Mutations in a minibinder against a nuclear transport factor 2 family protein

The target is a nuclear transport factor 2 family protein from Nevskiaceae.

Target sequence: MSAVNDAAALQTLIAKDCITQVLIRYCDAADSADEALLRSVFHADGSDEHAGMFAGKIDELAPMMVKMHERFTLTQHSIDNIAIEVDGDVAHSRCRITAHHRYEVDGQAYHLIAGGRYIDRFEKRAGEWRIAHRLTYMDWTLTHRVEDGLPSPF

Starting binder sequence: GKTEEEEEEEEIEYFAKLLERFLKEVKEQIEKFKKEIENGESDLNSEEEERVMKWMLAMLEKLEEAAKLDPKSPEFKQKMTEIMAPFLS

Predicted starting complex, target first:
């Protein structure tokens, strides 16, 4: 392996780590309903498409997502099975998303779990990796009445 | 400042309008997706196309059920919240 090949491999690993941190930042932003943080995950002209439901620019979608989050008492976005392919300043990633949502109606708590996939195109611009386009497929949901369990201590 | 009653009414109106928007967008996406399949423009295989179509039709059904409910009712609140969860993911 030449030093040139090692340097290229290192740059690819660095890009994959940066991209992974952006994916994690999305989950944090979504769960905290932090609009500024959510917008920072995408490039300014970035877009999000929920396949078969809607598509829009992050500038339009971010405030709507924060407003919708108000109906939930808790969310938890968890990603796994992350695969990333880097080609220069462009990368494509896919991962699984399991999102937990707690909400209440007339004092009754509910827990909704949604399972899906994020298929993302990343671009590196001015030294920063961010999402240029997200395609989300939702594969299933399941809703439970919350009848047992420990209350949050916080 | 707004009263608690004014804030509640504004929230009910917001989510009622959001429902109308979702109805329109999902119907448009269903028609768009059908045309993409018909024209051979879909990037998905036939199994994936079927799964996405079933999801869209199920979402449309949920939206239509919510549209029949009183926006002030707990039934509307629950249905709309269930619809919004996938949108937040």
């Amino acid at each position: 392996m030449s030093a040139v090949n090692d340097a290229a491999a290192l740059q690819t690993l660095i890009a994959k780590d940066c991209i992974t941190q952006v994916l994690i930042r999305y989950c944090d932003a979504a769960d905290s309903a932090d609009e500024a943080l959510l917008r920072s995950v995408f490039h300014a002209d970035g877009s999000d498409e929920h396949a078969g439901m809607f598509a829009g620019k992050i500038d339009e979608l971010a405030p709507m997502m924060v407003k919708m989050h108000e109906r939930f008492t808790l969310t938890q976005h968890s990603i796994d099975n992350i695969a990333i392919e880097v080609d220069g300043d462009v990368a494509h990633s896919r991962c699984r998303i399991t999102a937990h949502h707690r909400y209440e109606v007339d004092g009754q708590a509910y827990h909704l779990i949604a399972g899906g996939r994020y298929i993302d195109r990343f671009e590196k611009r001015a030294g920063e990796w961010r999402i240029a386009h997200r395609l989300t497929y939702m594969d299933w949901t399941l809703t439970h009445r919350v009848e047992d369990g420990l209350p949050s201590p916080f | 400042g707004k009263t608690e009653e004014e804030e509640e009414e504004e929230e009910i109106e917001y989510f009622a309008k959001l429902l109308e928007r979702f109805l329109k967008e999902v119907k448009e996406q269903i028609e768009k997706f059908k045309k993409e399949i018909e024209n051979g423009e879909s990037d998905l295989n036939s199994e994936e196309e079927e799964r996405v179509m079933k999801w869209m039709l199920a979402m449309l059904e949920k939206l239509e059920e919510a549209a029949k409910l009183d926006p002030k009712s707990p039934e509307f609140k629950q249905k709309m919240t269930e619809i919004m969860a996938p949108f937040l993911s």

All structures and effects on binding described here are computed predictions, not measurements.

E48L: predicted binding holds steady against the starting design, which remains the template. Glu48, in the binder's second helix, has no steady partner in this model, and leucine only grazes target Arg117, so little is lost or gained.

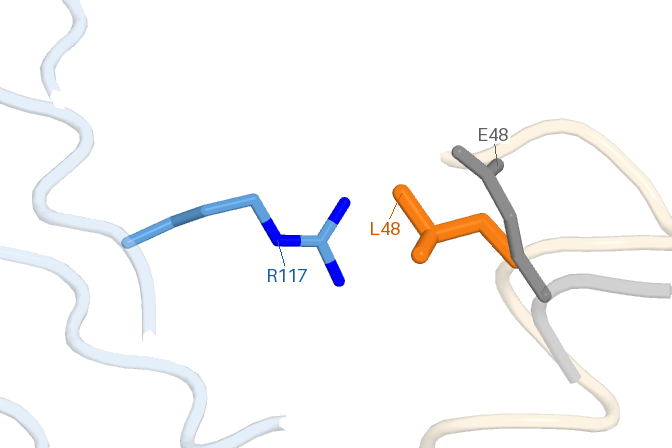
E48L beside target Arg117, with the old side chain gray, the new one orange and target residues blue. Here and below, any dashes link polar atoms that lie close in one sampled model; the description keeps to bonds found in a majority of the models.

F15Y is predicted to favor complex formation, and the mutant becomes the template. Both rings lie against target Arg71 from the binder's first helix, so the local contacts do not explain the gain, although a hydroxyl may suit this polar neighbor. Elsewhere, binder Arg21 reaches target Phe54, and binder Lys32 pairs with target Glu49.

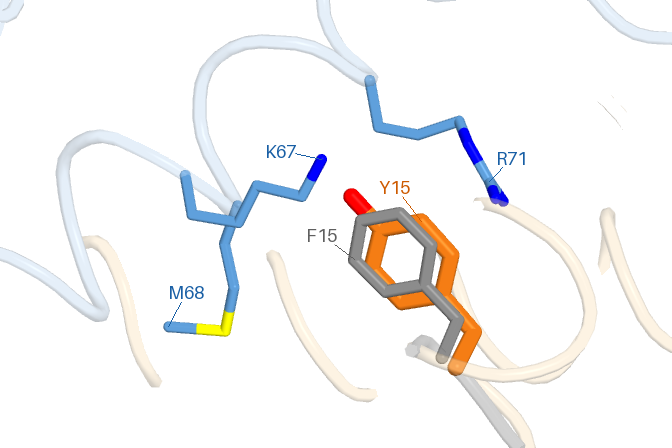
F15Y with target Lys67, Met68 and Arg71.

With D43N, binding would probably be unchanged, and the template stays. Aspartate and asparagine in this binder loop both barely reach target Arg94, which suggests that the charge matters little here.

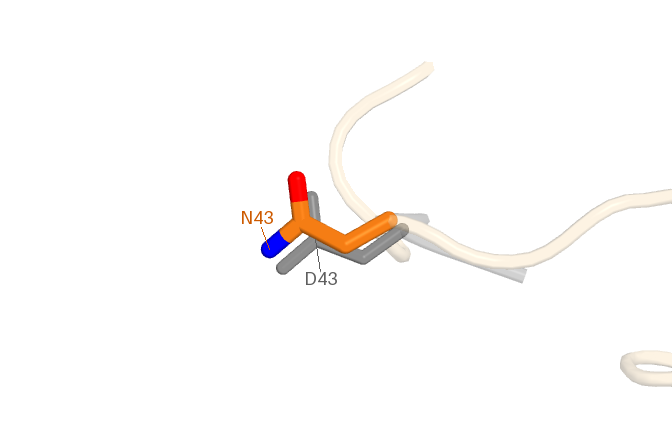
D43N, with no target residue close enough to be drawn.

The computed outcome of V26A is a complex about as stable as before, and it is not adopted. Val26, in the first helix, rests on target Met53, whereas alanine only brushes Gly52 and Met53. The larger side chain appears dispensable.

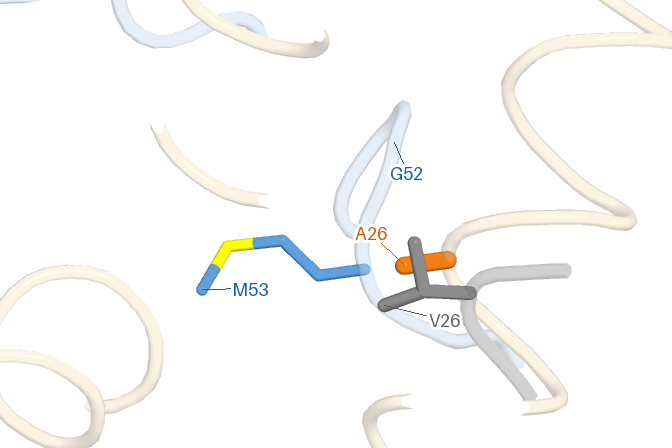
V26A with target Gly52 and Met53.

In silico, the affinity of the R21K mutant is on par with that of the template, which is retained. Lysine gives up arginine's contact with target Met64 but preserves the salt bridge to Glu60 and the contact with Phe54. Either long, positive side chain seems to serve.

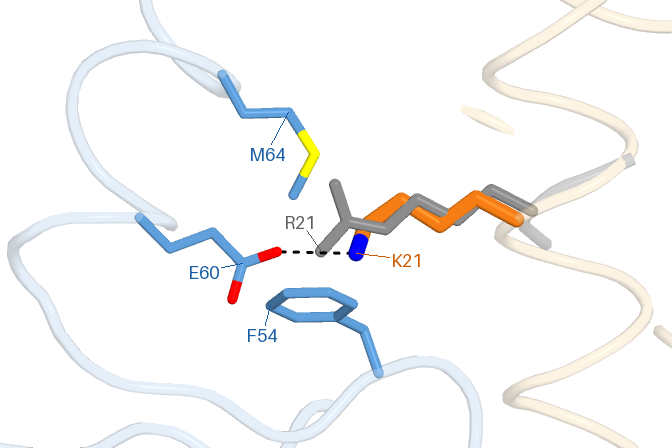
R21K with target Phe54, Glu60 and Met64.

The triple mutant Q29W, E48L, P86K shows reduced predicted binding and is set aside. Trp29 spreads from target Gly52 onto Glu49 and Ala51, and Lys86, near the binder's C-terminus, lies along target Met53, Met138 and Thr141. However, Leu48 forfeits the salt bridges that Glu48 makes to target Arg94 and Arg117 in this template. Lost charge pairing may outweigh the added packing, but the mutations cannot be judged separately.

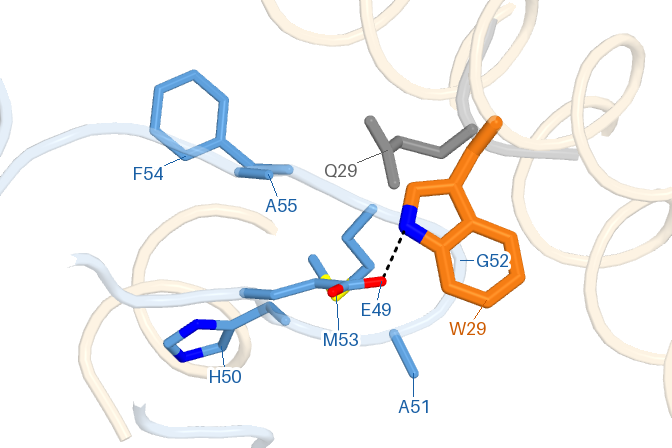
Q29W with the target segment from Glu49 to Ala55.

E25I: modelled binding deteriorates, so the template keeps its glutamate. Isoleucine retains the first helix's contact with target Phe54 and adds Met53, while binder Leu18 and Val26 lose target Met68 and Met53, respectively. A β-branched hydrophobe may fit less well than a flexible chain with a polar tip.

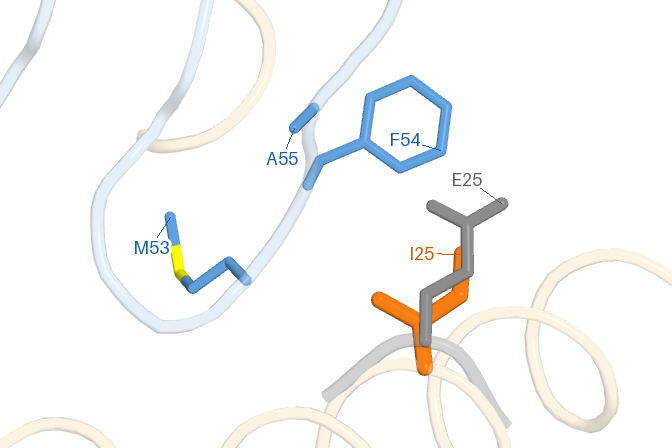
E25I with target Met53, Phe54 and Ala55.

Together, E11R, E25I and E48R are predicted to disfavor complex formation strongly, and none is kept. In the first helix, Arg11 trades glutamate's salt bridge to target Lys67 for one to Glu70, and Ile25 still meets target Phe54. Arg48 loses the bridges to target Arg94 and Arg117, which would be expected to repel it. E25I is unfavorable alone, and the charge reversals may account for the further loss.

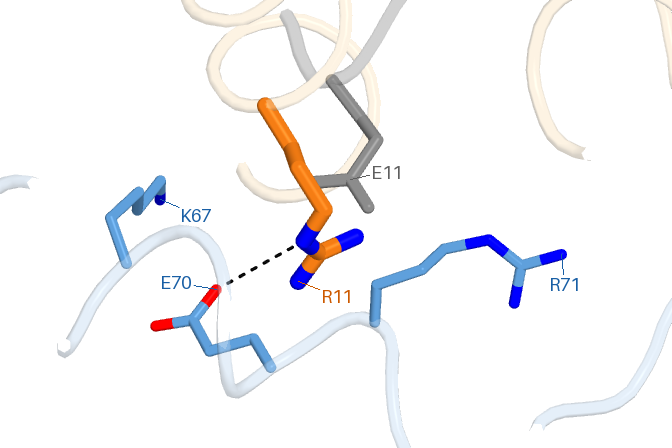
E11R with target Lys67, Glu70 and Arg71.

With V26H, M56F and T81D, binding would probably be severely compromised, and the template stands. Originally, Val26 touches target Met53, Met56 in the second helix touches target Gly52, and Thr81 in the third hydrogen-bonds to target Arg71 beside Phe72 and Tyr103. The mutant cannot be placed reliably on the target, so its contacts are unknown. Crowding by the new rings and a charge against aromatic residues are both possible causes.

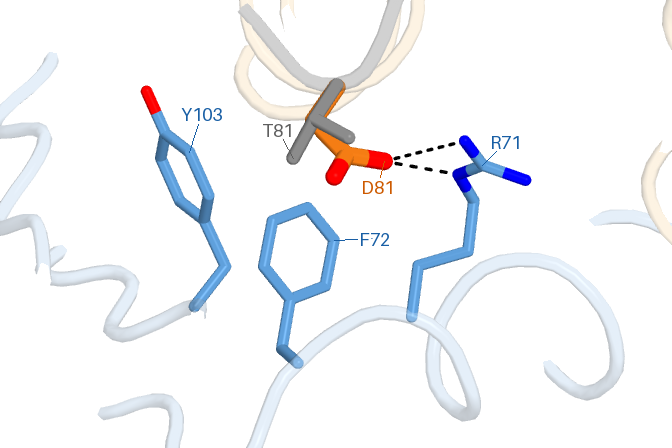
T81D with target Arg71, Phe72 and Tyr103.

The predicted outcome of M59I is a less stable complex, and methionine is retained. Met59, in the second helix, lies against target Met53, which isoleucine hardly reaches. The binder also shifts, losing the contact between its Leu18 and target Met68. Methionine's unbranched length may help to seat it.

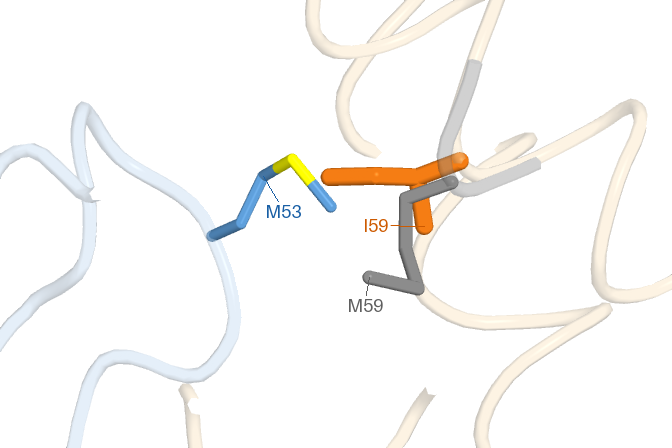
M59I with target Met53.

In silico, the affinity of the F22Y mutant improves, making it the new template. Phe22, in the first helix, contacts target Met68, whereas tyrosine lies against Met53 and Phe54. Binder Leu18 also gains target Phe54, and binder Gln29 hydrogen-bonds to the backbone of target Gly52. The helix seems to settle more closely along this stretch of the target.

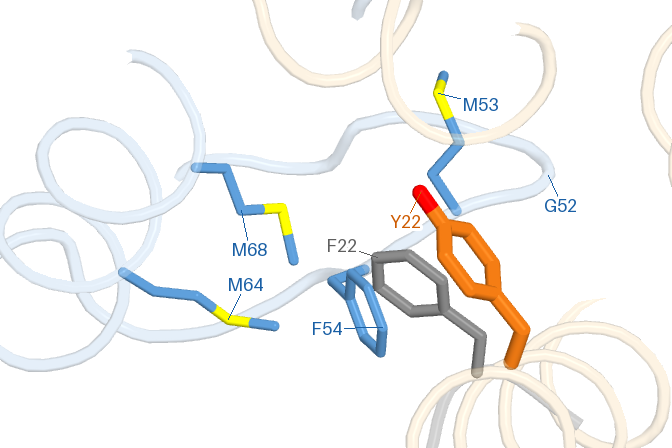
F22Y with target Gly52, Met53, Phe54, Met64 and Met68.

The E25A mutant shows sharply reduced predicted binding and is dropped. In this template, Glu25 lies across target Phe54 and hydrogen-bonds to the backbone of Ala55. Alanine does neither and only skims target Met53. Taken with E25I, this suggests that the position needs both reach and a polar end.

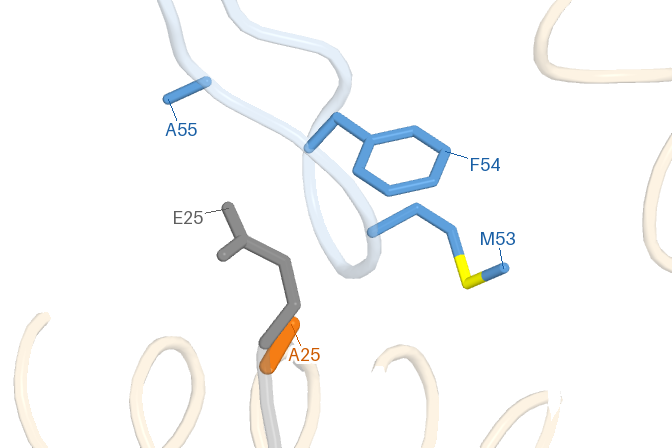
E25A with target Met53, Phe54 and Ala55.

T81I: computed binding holds steady, and threonine stays. Isoleucine loses the hydrogen bond to target Arg71 but keeps the contacts with Phe72 and Tyr103. A β-branched group against these rings may matter more than the hydroxyl.

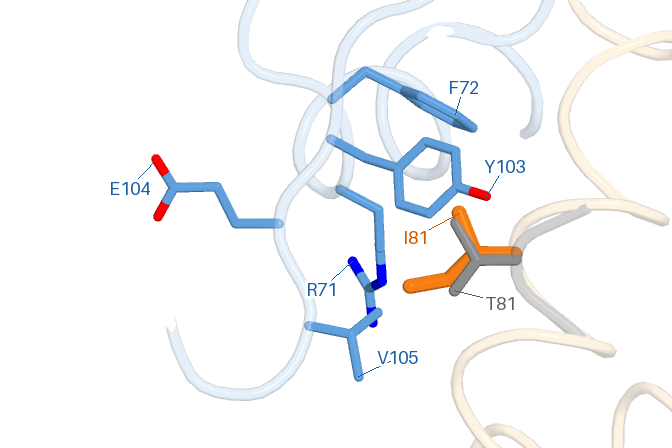
T81I with target Arg71, Phe72, Tyr103, Glu104 and Val105.

The combination Q29Y, W55I, A85T is expected to disfavor complex formation greatly and is not carried forward. Tyr29 exchanges hydrogen bonds to the backbone of target Gly52 and Met53 for one to Glu49. Trp55, in the second helix, hydrogen-bonds to the backbone of target Ala51 and spans Met53, Tyr137, Met138 and Thr141, whereas isoleucine reaches only Asp139. Thr85, in the third helix, keeps alanine's neighbors but loses its backbone hydrogen bond to target His101. Removing the broad indole is a plausible cause, though it is not tested alone.

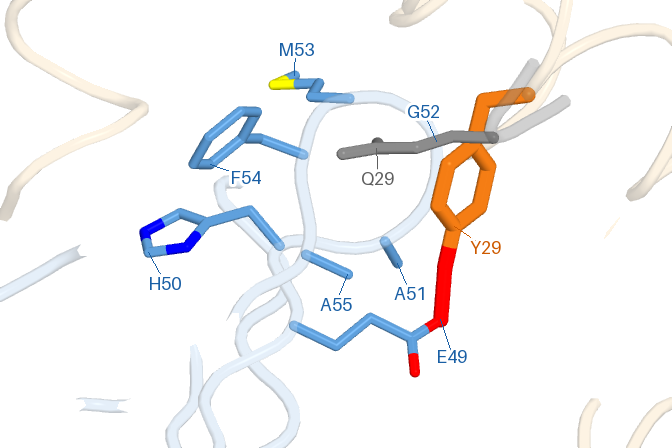
Q29Y with target residues Glu49 through Ala55.

With V26A, E48D and Q78L, binding would probably be improved, and this mutant becomes the template. Ala26 only lightly meets target Gly52 and Met53. Asp48 keeps glutamate's contacts with target Arg94 and Ile119 and adds packing and a hydrogen bond with Tyr137. Leu78, in the third helix, gives up a hydrogen bond to target Tyr103 but stays against Val105 and Tyr110, a surface suited to a hydrophobe. V26A was neutral in an earlier template, so the other two are likelier sources of the gain, though neither is isolated.

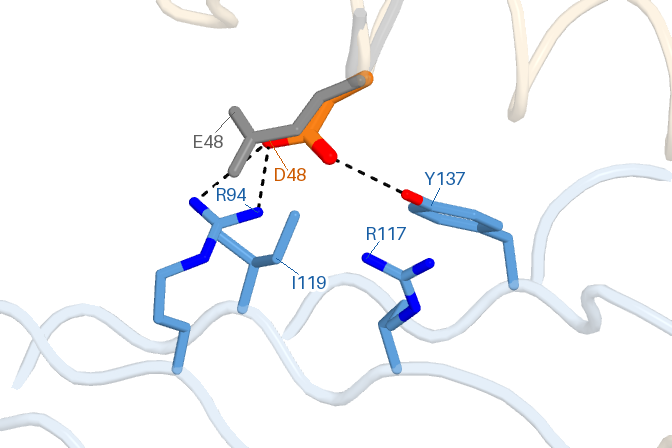
E48D with target Arg94, Arg117, Ile119 and Tyr137.

The modelled outcome of L78F, M84S and P86A is a much less stable complex, and the template is unchanged. Phe78 leaves target Val105 for Tyr103 and Thr143 while keeping Tyr110. Further along the third helix, Ser84 retains target Met68 but loses methionine's contacts with Arg71 and Phe72, and Ala86 loses proline's contact with target Met53. Thinner hydrophobic packing may be responsible, but no single mutation can be blamed.

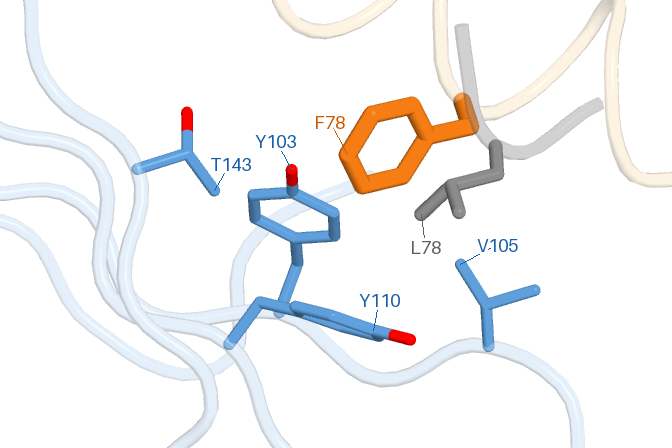
L78F with target Tyr103, Val105, Tyr110 and Thr143.

In silico, the affinity of the D48F mutant declines, so aspartate is kept. Phenylalanine lies against target Arg117 and Tyr137 but can form neither the salt bridge to Arg94 nor the hydrogen bond to Tyr137. Nearby, binder Leu44 loses target Leu135. Once these polar contacts are established, nonpolar bulk appears a poor substitute.

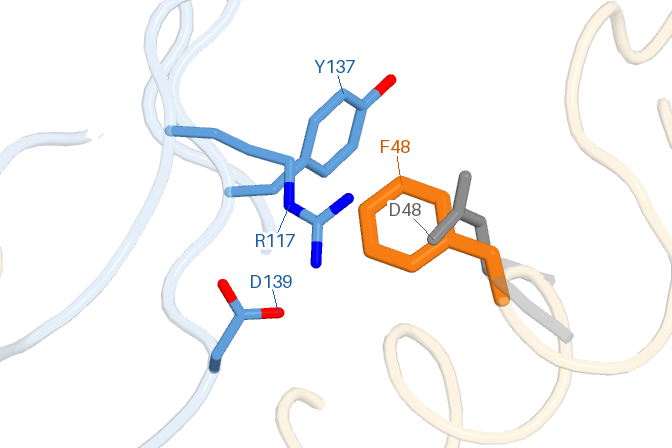
D48F with target Arg117, Tyr137 and Asp139, the old binder being laid onto the new pose.

The M59I mutant of the current template shows greatly reduced predicted binding and is rejected. Again methionine's contact with target Met53 disappears, and isoleucine merely grazes Gly52. A loss in both backgrounds supports the inference that this position needs a long, flexible side chain.

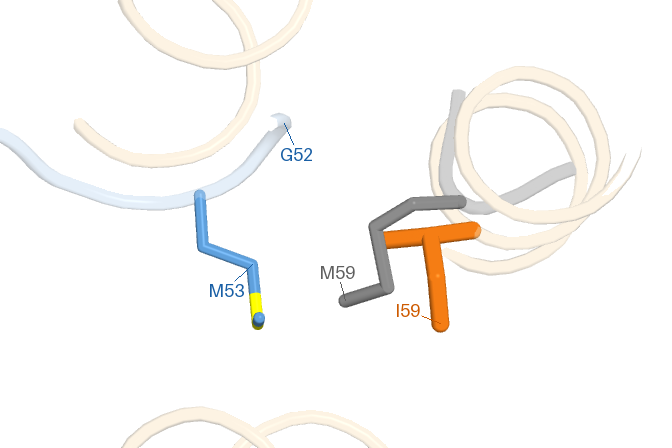
M59I with target Gly52 and Met53.

The best design carries F15Y, F22Y, V26A, E48D and Q78L. It is predicted to bind far better than the starting design, with a confidently modelled interface.

Final binder sequence: GKTEEEEEEEEIEYYAKLLERYLKEAKEQIEKFKKEIENGESDLNSEDEERVMKWMLAMLEKLEEAAKLDPKSPEFKLKMTEIMAPFLS

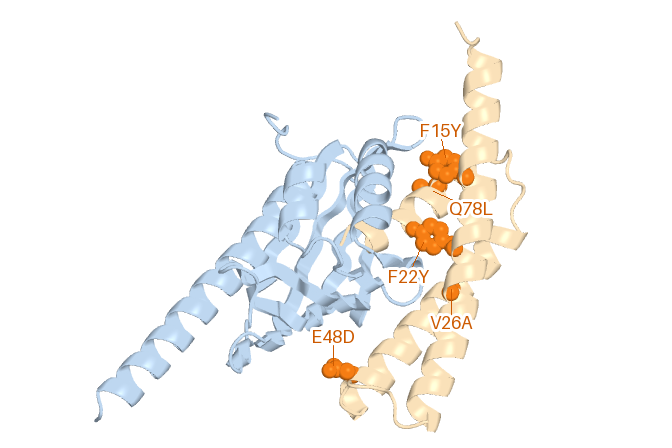
The final complex, with the target pale blue, the binder pale orange and side chains that differ from the start as orange spheres.

The predictions favor a binder that covers the target's Gly52 to Phe54 stretch with tyrosine at position 22, glutamate at 25 and methionine at 59, and that sets tyrosine at 15 beside target Arg71. They also favor an acid, here aspartate, at 48, facing target Arg94 and Tyr137. Binder Gln29 and Trp55 bond to the target's backbone, while Leu78, Met84 and Ala85 fill nonpolar surfaces, although these are changed only in combination. Binder Phe87 and Leu88 nestle against target Met65 and Met68 and, with Ser89, make backbone hydrogen bonds. They are never mutated, so their importance is inferred from contacts alone.

Binder positions 21, 26, 43 and 81 tolerate the modest single changes tried. The predictions argue against isoleucine at 25 or 59, alanine at 25, and loss of the acid at 48 once it is paired. Combinations that shrink Trp55 or Met84 also fare poorly, and added hydrophobic contact is no assurance of better predicted binding.